Mutating a minibinder against the UPF0102 protein A2763_04520

The target is the UPF0102 protein A2763_04520 from the Parcubacteria group.

Target sequence: MRKNVGKGGEDIACQFLERKGYKIVERNYRQKWGEIDIIAEKEGTVRFVEVKTVSRENPSYRPEELIHTTKLRKVARTAALYMEGKQDNREFQIDAVTVVMNEVTRIARCKLFEQVLEDNL

Starting minibinder: QALPNPAPYLFEDEDGEAWLFFNPPPELIRELESRFSRARSRAERRRIFEAFAREHPEYFSSYLAYLEERR

Co-folded model of the target and the binder:
């Protein structure tokens, strides 16, 4: 059941990102040294997007509290290796999307956080 | 194989939060968009959406609950 929520949340995140002008390149990039949920492009930069999904909205819950710096730093390391391996010289950044979804009502709330690691890149 | 996902209706507020609604039928969305054509501002568009959601709580209940908690 939790895996289905995660897949549903990632699908929602992709639809949301496309509406925000992201072009999805690949999903679920997995290597021994790290994982990236979504790899996309926008405005000439490569965007490595971490998706955090929560089921059943808690009204007092703030989406930014779902985003953890330790995980984002691992994503940043994996992103740097991805760019090096592709010999891709474009700038890249780490973004995050929070998805609060209610599968019963079939309603989701999304928020995009761009450049979540600008001080630590 | 995976079933086709319907295209959700997306409503984005002034603060960049987006609400995606997967169940509203197309005719309901057309009615909402007709009301939006008369909106003169983002604030009026939001008020139209809130009123419309209250007329159709079966499709917008999580959004309505969120509004009540933020008042």
């Amino acid at each position: 059941m939790r895996k289905n929520v995660g897949k549903g949340g990632e699908d929602i995140a992709c639809q949301f990102l496309e509406r925000k002008g992201y072009k999805i390149v690949e999903r679920n990039y997995r290597q021994k040294w790290g994982e990236i949920d979504i790899i996309a492009e926008k405005e000439g930069t490569v965007r490595f997007v971490e998706v955090k999904t929560v089921s059943r909205e808690n009204p007092s819950y703030r989406p930014e509290e779902l985003i953890h710096t330790t995980k984002l730093r691992k994503v940043a390391r994996t992103a740097a290796l991805y760019m090096e391996g592709k010999q891709d010289n474009r700038e890249f950044q780490i973004d995050a999307v929070t998805v609060v979804m209610n599968e019963v009502t079939r309603i989701a709330r999304c928020k995009l956080f761009e450049q979540v690691l600008e001080d630590n890149l | 194989q995976a079933l086709p996902n319907p295209a959700p209706y997306l409503f984005e507020d002034e603060d960049g939060e987006a609400w995606l609604f997967f169940n509203p039928p197309p005719e309901l969305i057309r009615e909402l968009e007709s009301r939006f054509s008369r909106a003169r501002s983002r604030a009026e568009r939001r008020r139209i959406f809130e009123a419309f959601a209250r007329e159709h709580p079966e499709y917008f209940s999580s959004y309505l609950a969120y509004l009540e908690e933020r008042r």

Every structure here is a model, and every statement about binding is a computed prediction, not a measurement.

The first mutant of the starting design, which served as the parent, was L20M+Y66E. Leu20, on the binder's second strand, shared backbone hydrogen bonding with target Ala108 and rested against Cys110, while Tyr66, on its third helix, lay against target Arg109. The pair was computed to be strongly unfavorable. No reliable complex emerged, so the cost could not be assigned to either the more flexible methionine or the lost aromatic ring.

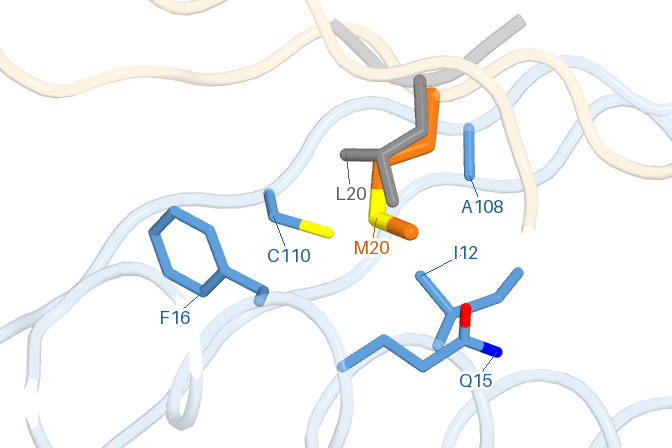
L20M beside target Phe16, Ala108 and Cys110, with the old side chain gray, the new one orange and target residues blue. Only one of the repeated predictions is pictured each time, with dashes for its possible hydrogen bonds; the text counts only contacts that most of the models share.

W19F+L20V+F21V+S62F altered three consecutive strand residues and one on the third helix. Besides Leu20's contacts, Trp19 covered target Ile107 and Arg109, Phe21 touched Ile107, and Ser62 met Ile107 while hydrogen bonding to target Thr105. Predicted binding diminished sharply, and the binder's placement became uncertain. Smaller strand side chains may have left gaps, and phenylalanine could not supply the serine's side-chain hydrogen bond.

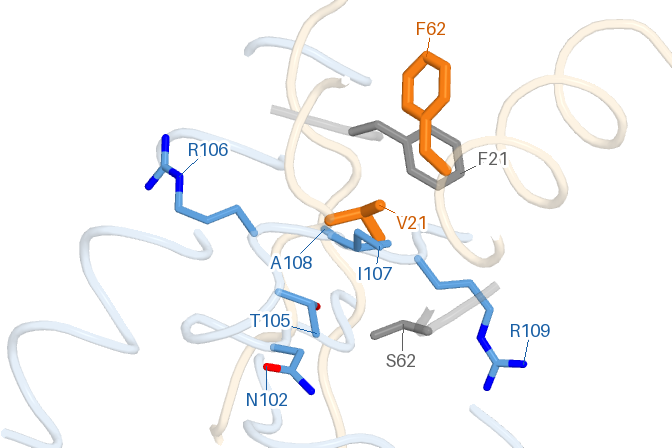
S62F and F21V laid onto the parent's pose, near target Thr105 and Ile107.

F22V changed the loop residue just past that strand, where Phe22 nestled against target Ile12 and Arg106 and bonded to the Arg106 backbone. This single mutation was predicted to diminish binding greatly, leaving no dependable model of the complex. Valine keeps the same backbone groups, so the likely problem was a short, branched side chain unable to fill the ring's space.

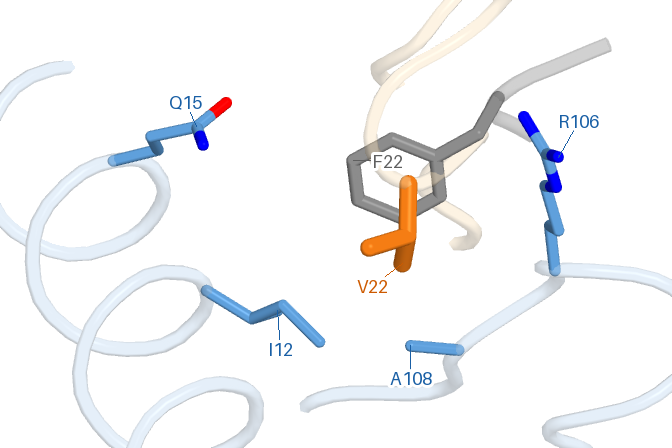
F22V near target Ile12 and Arg106.

In F21H+Y59F+S61K+E69A, the Phe21 contact with target Ile107 was changed along with three residues of the third helix. Tyr59 grazed Ile107, Ser61 brushed target Thr105 and Ile107, and Glu69 leaned on target Pro59. The combination was computed to be highly unfavorable and gave no trustworthy pose. A polar histidine may have suited the isoleucine poorly, though the other mutations could have contributed.

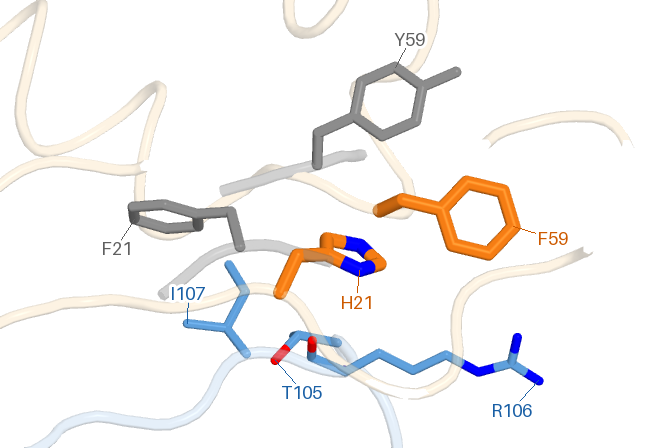
F21H and Y59F near target Thr105, Arg106 and Ile107.

E12L+Y63L replaced Glu12, which formed a salt bridge from the binder's first strand to target Lys20, and Tyr63, a helix residue that only skimmed target Ile107. Binding was predicted to diminish steeply, with no settled docking arrangement. Losing the charge pair was a plausible cause, although Tyr63 might also have supported the binder's own fold.

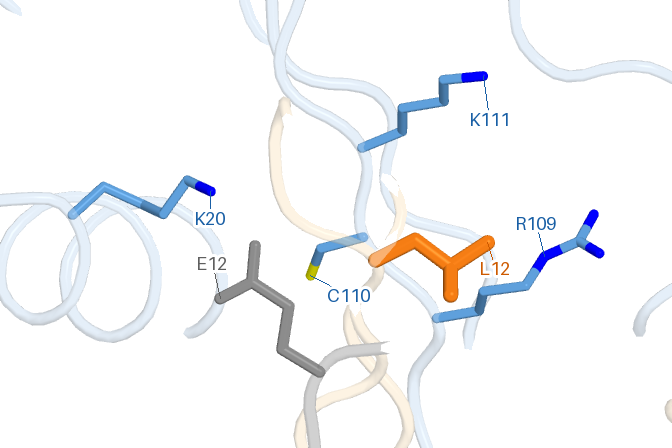
E12L laid onto the parent's pose, near target Lys20 and Lys111.

L3W enlarged a residue in the binder's N-terminal loop, where Leu3 had no persistent contact with the target. The mutation was predicted to boost binding, and this mutant became the parent. The pose shifted, with Trp3 settling against target Ile12, Met101, Arg106 and Ile107, and binder Gly16 gaining backbone hydrogen bonding with target Leu112. The broad indole ring probably reached a largely nonpolar patch that leucine could not cover.

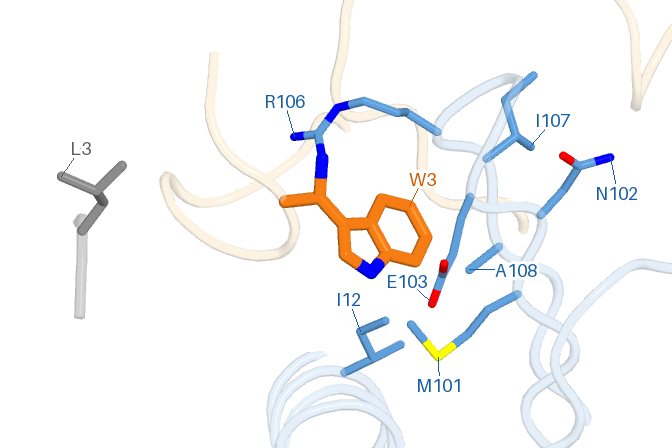
L3W near target Ile12, Met101, Arg106 and Ile107, with the old binder laid onto the new pose.

Next came A2D+D15H+N23W+Y59I. In the binder's loops, the Ala2 backbone and Asn23 both hydrogen bonded to target Arg106, and Asp15 lightly touched target Lys111; on the helix, Tyr59 grazed target Ile107. The set was computed to be very unfavorable, and the complex could not be modeled with confidence. Tryptophan at position 23 may have crowded Arg106, but no mutation was tested separately.

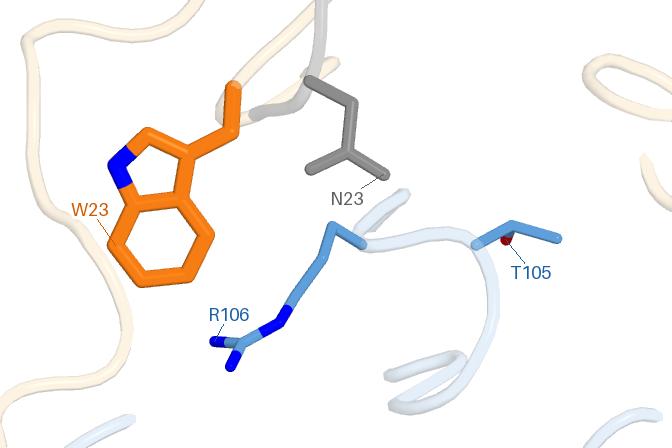
N23W beside target Thr105 and Arg106.

W3L+N5G+F22G+N23P reverted Trp3 and changed Asn5, which had no steady partner, together with Phe22 and Asn23, both against target Arg106. A large drop in binding was predicted, without a credible pose. Both rings touching target Ile12 were gone, and glycine followed by proline probably also disturbed the backbone that bonded to Arg106.

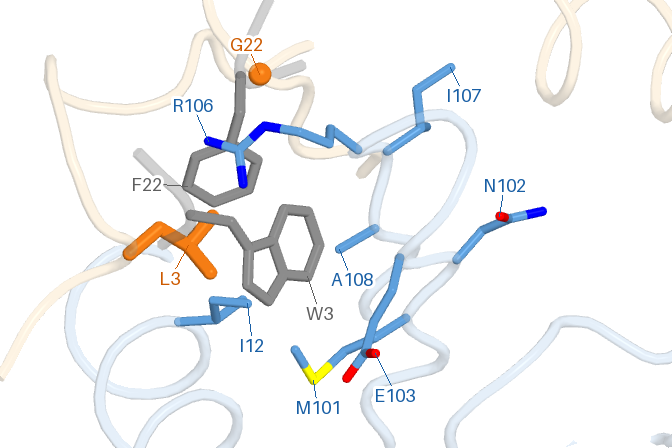
W3L and F22G laid onto the parent's pose, near target Ile12, Met101 and Arg106.

P4W+W19F enlarged loop residue Pro4, which touched target Ile12, and shrank Trp19, which spanned target Ile107 and Arg109. Together they were computed to be unfavorable. Trp4 did lie against target Gly8, Asp11, Ile12 and Met101, with hydrogen bonds to Asp11 and, through backbone, to Gln15. However, Phe19 kept only Arg109, binder Ser62 also lost Ile107, and the hydrogen bonds from binder Gly16 and Asn23 disappeared. These losses apparently outweighed the new contacts.

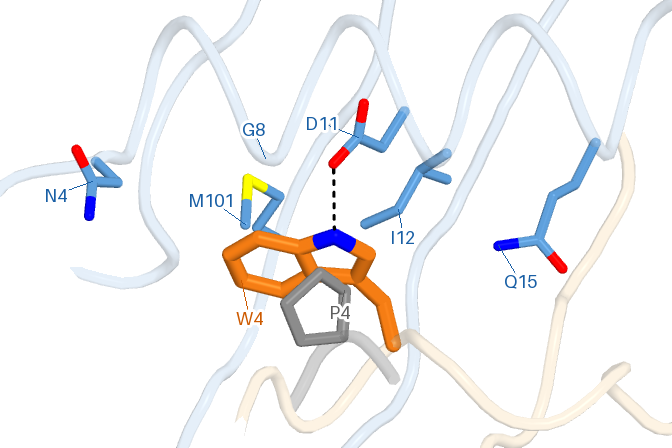
P4W among target Gly8, Asp11, Ile12, Gln15 and Met101.

Q1I+A7E+L20H+Y63Q combined Leu20, beside target Ala108 and Cys110, with three peripheral positions. Gln1 brushed target Arg106, Ala7 brushed target Gln15, and Tyr63 had no lasting contact in this parent. The mutant was predicted to diminish binding severely and could not be placed reliably. Histidine in the leucine's nonpolar surroundings was a reasonable, though unproven, suspect.

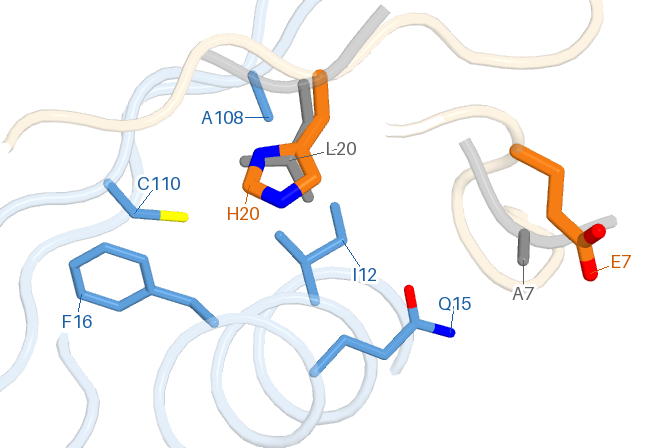
L20H and A7E near target Ile12, Gln15, Phe16 and Cys110.

A2N+L20Q put amide side chains at Ala2, whose backbone bonded to target Arg106, and again at Leu20. The computed effect was strongly unfavorable. Gln20 retained backbone bonding with target Ala108 but lost Cys110, and Asn2 made no steady contact. The pose moved, taking Trp3 off target Ile12, Met101 and Arg106 while Phe22 picked up Met101, Glu103 and Ile107. Keeping that backbone bonding was evidently not enough, and leucine's shape and nonpolar character may both have mattered.

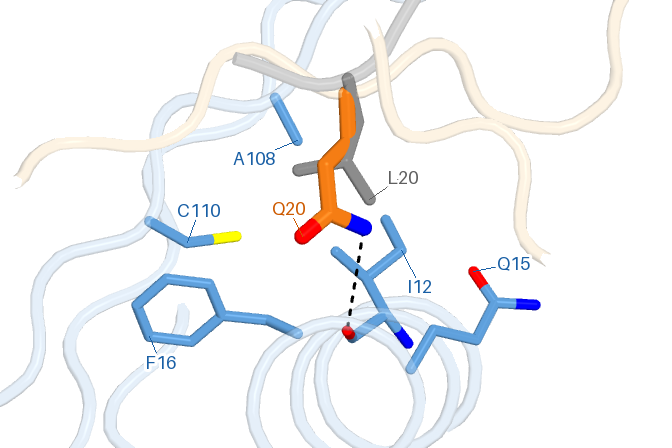
L20Q near target Phe16, Ala108 and Cys110.

A2L+L10A changed Ala2 again and trimmed Leu10, a first-strand residue lying against target Arg19. This was predicted to diminish binding greatly, and no convincing complex formed in the model. Alanine was probably too short to cover the hydrocarbon stem of the arginine, though the effect of Leu2 was unresolved.

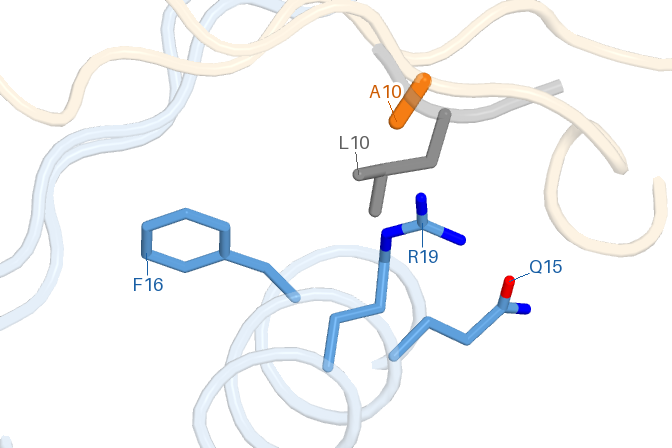
L10A near target Gln15, Phe16 and Arg19.

W3I+E17D removed the indole from target Ile12, Met101, Arg106 and Ile107 and shortened Glu17, which formed salt bridges from the second strand to target Arg109 and Lys111. The pair was computed to be unfavorable. Ile3 found no stable partner, and Asp17 bridged only to Arg109. The binder shifted, gaining contacts such as its Tyr9 with target Arg19 but losing those of Leu10 with Arg19 and Gly16 with Leu112. Both replacements seemed to lack reach.

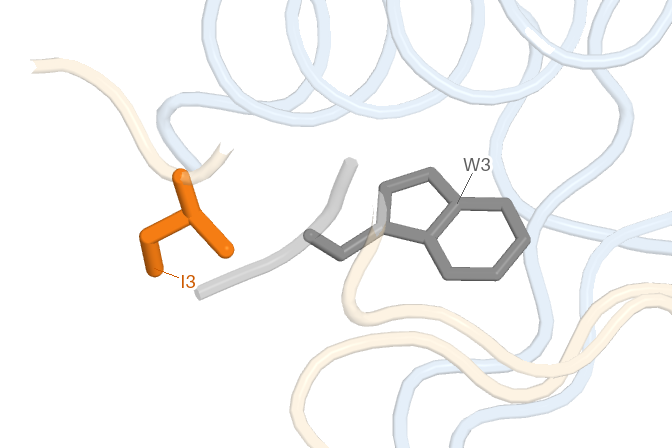
W3I with the old binder laid onto the new pose and no target residue close enough to draw.

P4W+P6Q+D15G+A65E revisited Pro4, next to target Ile12. Of the other residues, Asp15 just touched target Lys111, while Pro6 and helix residue Ala65 had no consistent contact. The combination was predicted to boost binding and became the parent. Trp4 again met target Gly8, Asp11, Ile12 and Met101 and hydrogen bonded to Asp11 and Gln15, while Trp3 gained a hydrogen bond to target Glu103. Binder Gly16 and Asn23 lost their hydrogen bonds. Gln6 and Gly15 only skimmed the target and Glu65 stayed clear, making Trp4 the likeliest contributor, although it was not isolated.

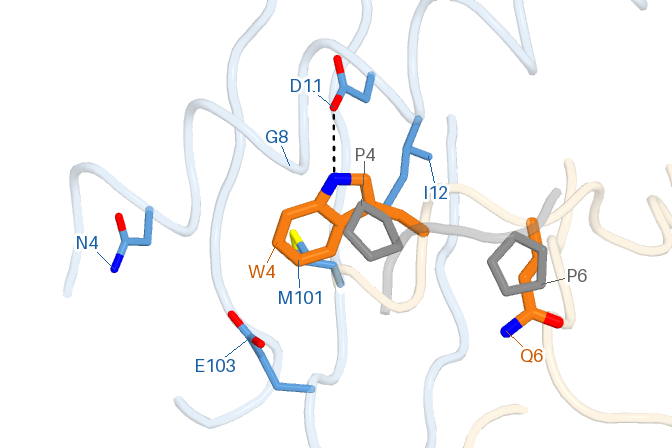
P4W and P6Q near target Gly8, Asp11, Ile12 and Met101.

W19F was then made alone, replacing the ring that lay across target Ile107 and Arg109. It was predicted to diminish binding. Phe19 again touched only Arg109, suggesting that the larger indole was needed to span both residues. This also helped explain the earlier result for P4W+W19F.

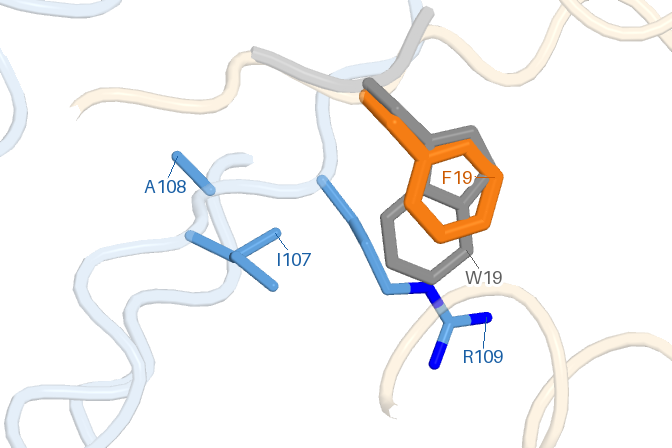
W19F beside target Ile107, Ala108 and Arg109.

Q6M+F22H changed Gln6, at the fringe of target Gln15, and Phe22, against target Ile12 and Arg106. The pair was computed to be highly unfavorable, with no reliable bound structure. Considered with F22V, it suggested that position 22 needed a ring both large and nonpolar, though Met6 could have shared the blame.

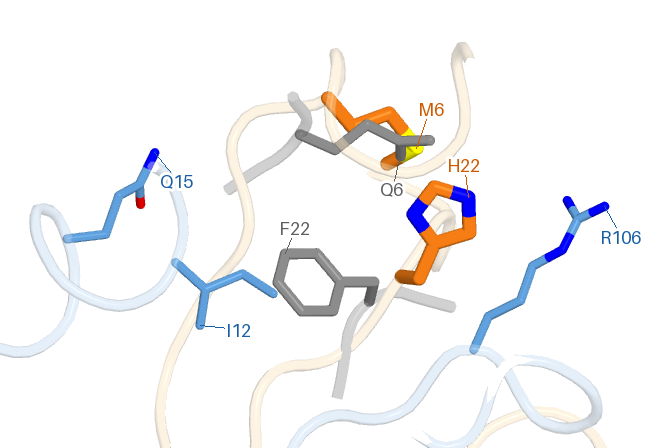
F22H and Q6M near target Ile12, Gln15 and Arg106.

R42Q neutralized Arg42, a residue of the binder's second helix with no regular target contact. Predicted binding was essentially unchanged, and the parent was kept. Gln42 also stayed off the interface. Backbone bonding between binder Gly16 and target Leu112 returned, so that interaction alone seemed to count for little.

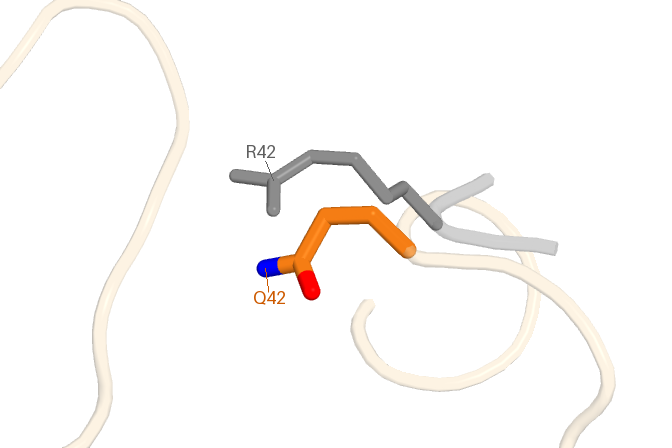
R42Q, with no target residue close enough to draw.

E55R+S62D reversed the charge of Glu55, which sat on the second helix without a target partner, and added a charge at Ser62, which hydrogen bonded to target Asn102 and Thr105 and touched Ile107. The mutant was computed to be favorable and was carried forward. Asp62 kept those interactions, fitted closely against Asn102 and Thr105, and formed a salt bridge with target Arg56. Binder Glu65 now paired with Arg56 too, and Gly16 bonded to target Leu112. Since Arg55 made no steady contact, the acidic pair around Arg56 was the probable source of the gain.

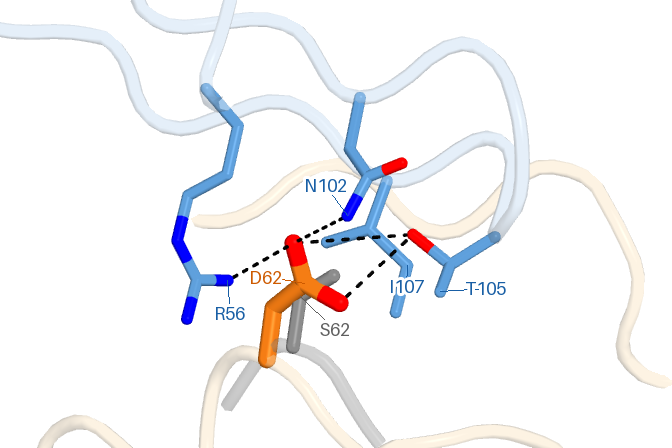
S62D among target Arg56, Asn102, Thr105 and Ile107.

The best design overall carried L3W+P4W+P6Q+D15G+E55R+S62D+A65E. It had a confidently modeled interface and was predicted to bind far better than the starting design.

Final minibinder: QAWWNQAPYLFEDEGGEAWLFFNPPPELIRELESRFSRARSRAERRRIFEAFARRHPEYFSDYLEYLEERR

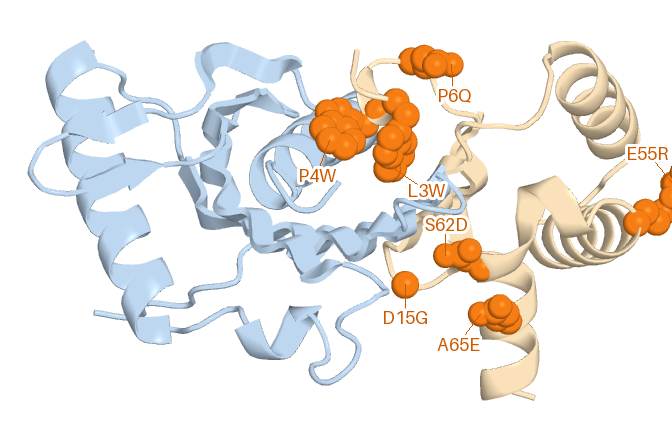
The final complex, with the target pale blue, the binder pale orange and side chains that differ from the start as orange spheres.

For this target, the predictions favored a binder strand paired with the target strand at Ala108 and Cys110, with binder Leu20 and Phe22 supplying nonpolar bulk and Trp19 and Phe21 covering target Ile107. They favored tryptophan at binder position 3, and probably 4, over target Ile12 and Met101. Around this core, they favored keeping binder Leu10 against target Arg19 and Tyr66 against target Arg109, and matching basic residues with acids: binder Glu12 for target Lys20, Glu17 for Arg109, and Asp62 and Glu65 for Arg56. Much of this rested on combined mutations, with only positions 3, 19 and 22 tested singly at the interface. The changes to avoid, by these predictions, were shrinking the aromatic side chains, putting polar residues at positions 20 to 22, and removing or shortening the salt-bridging acids.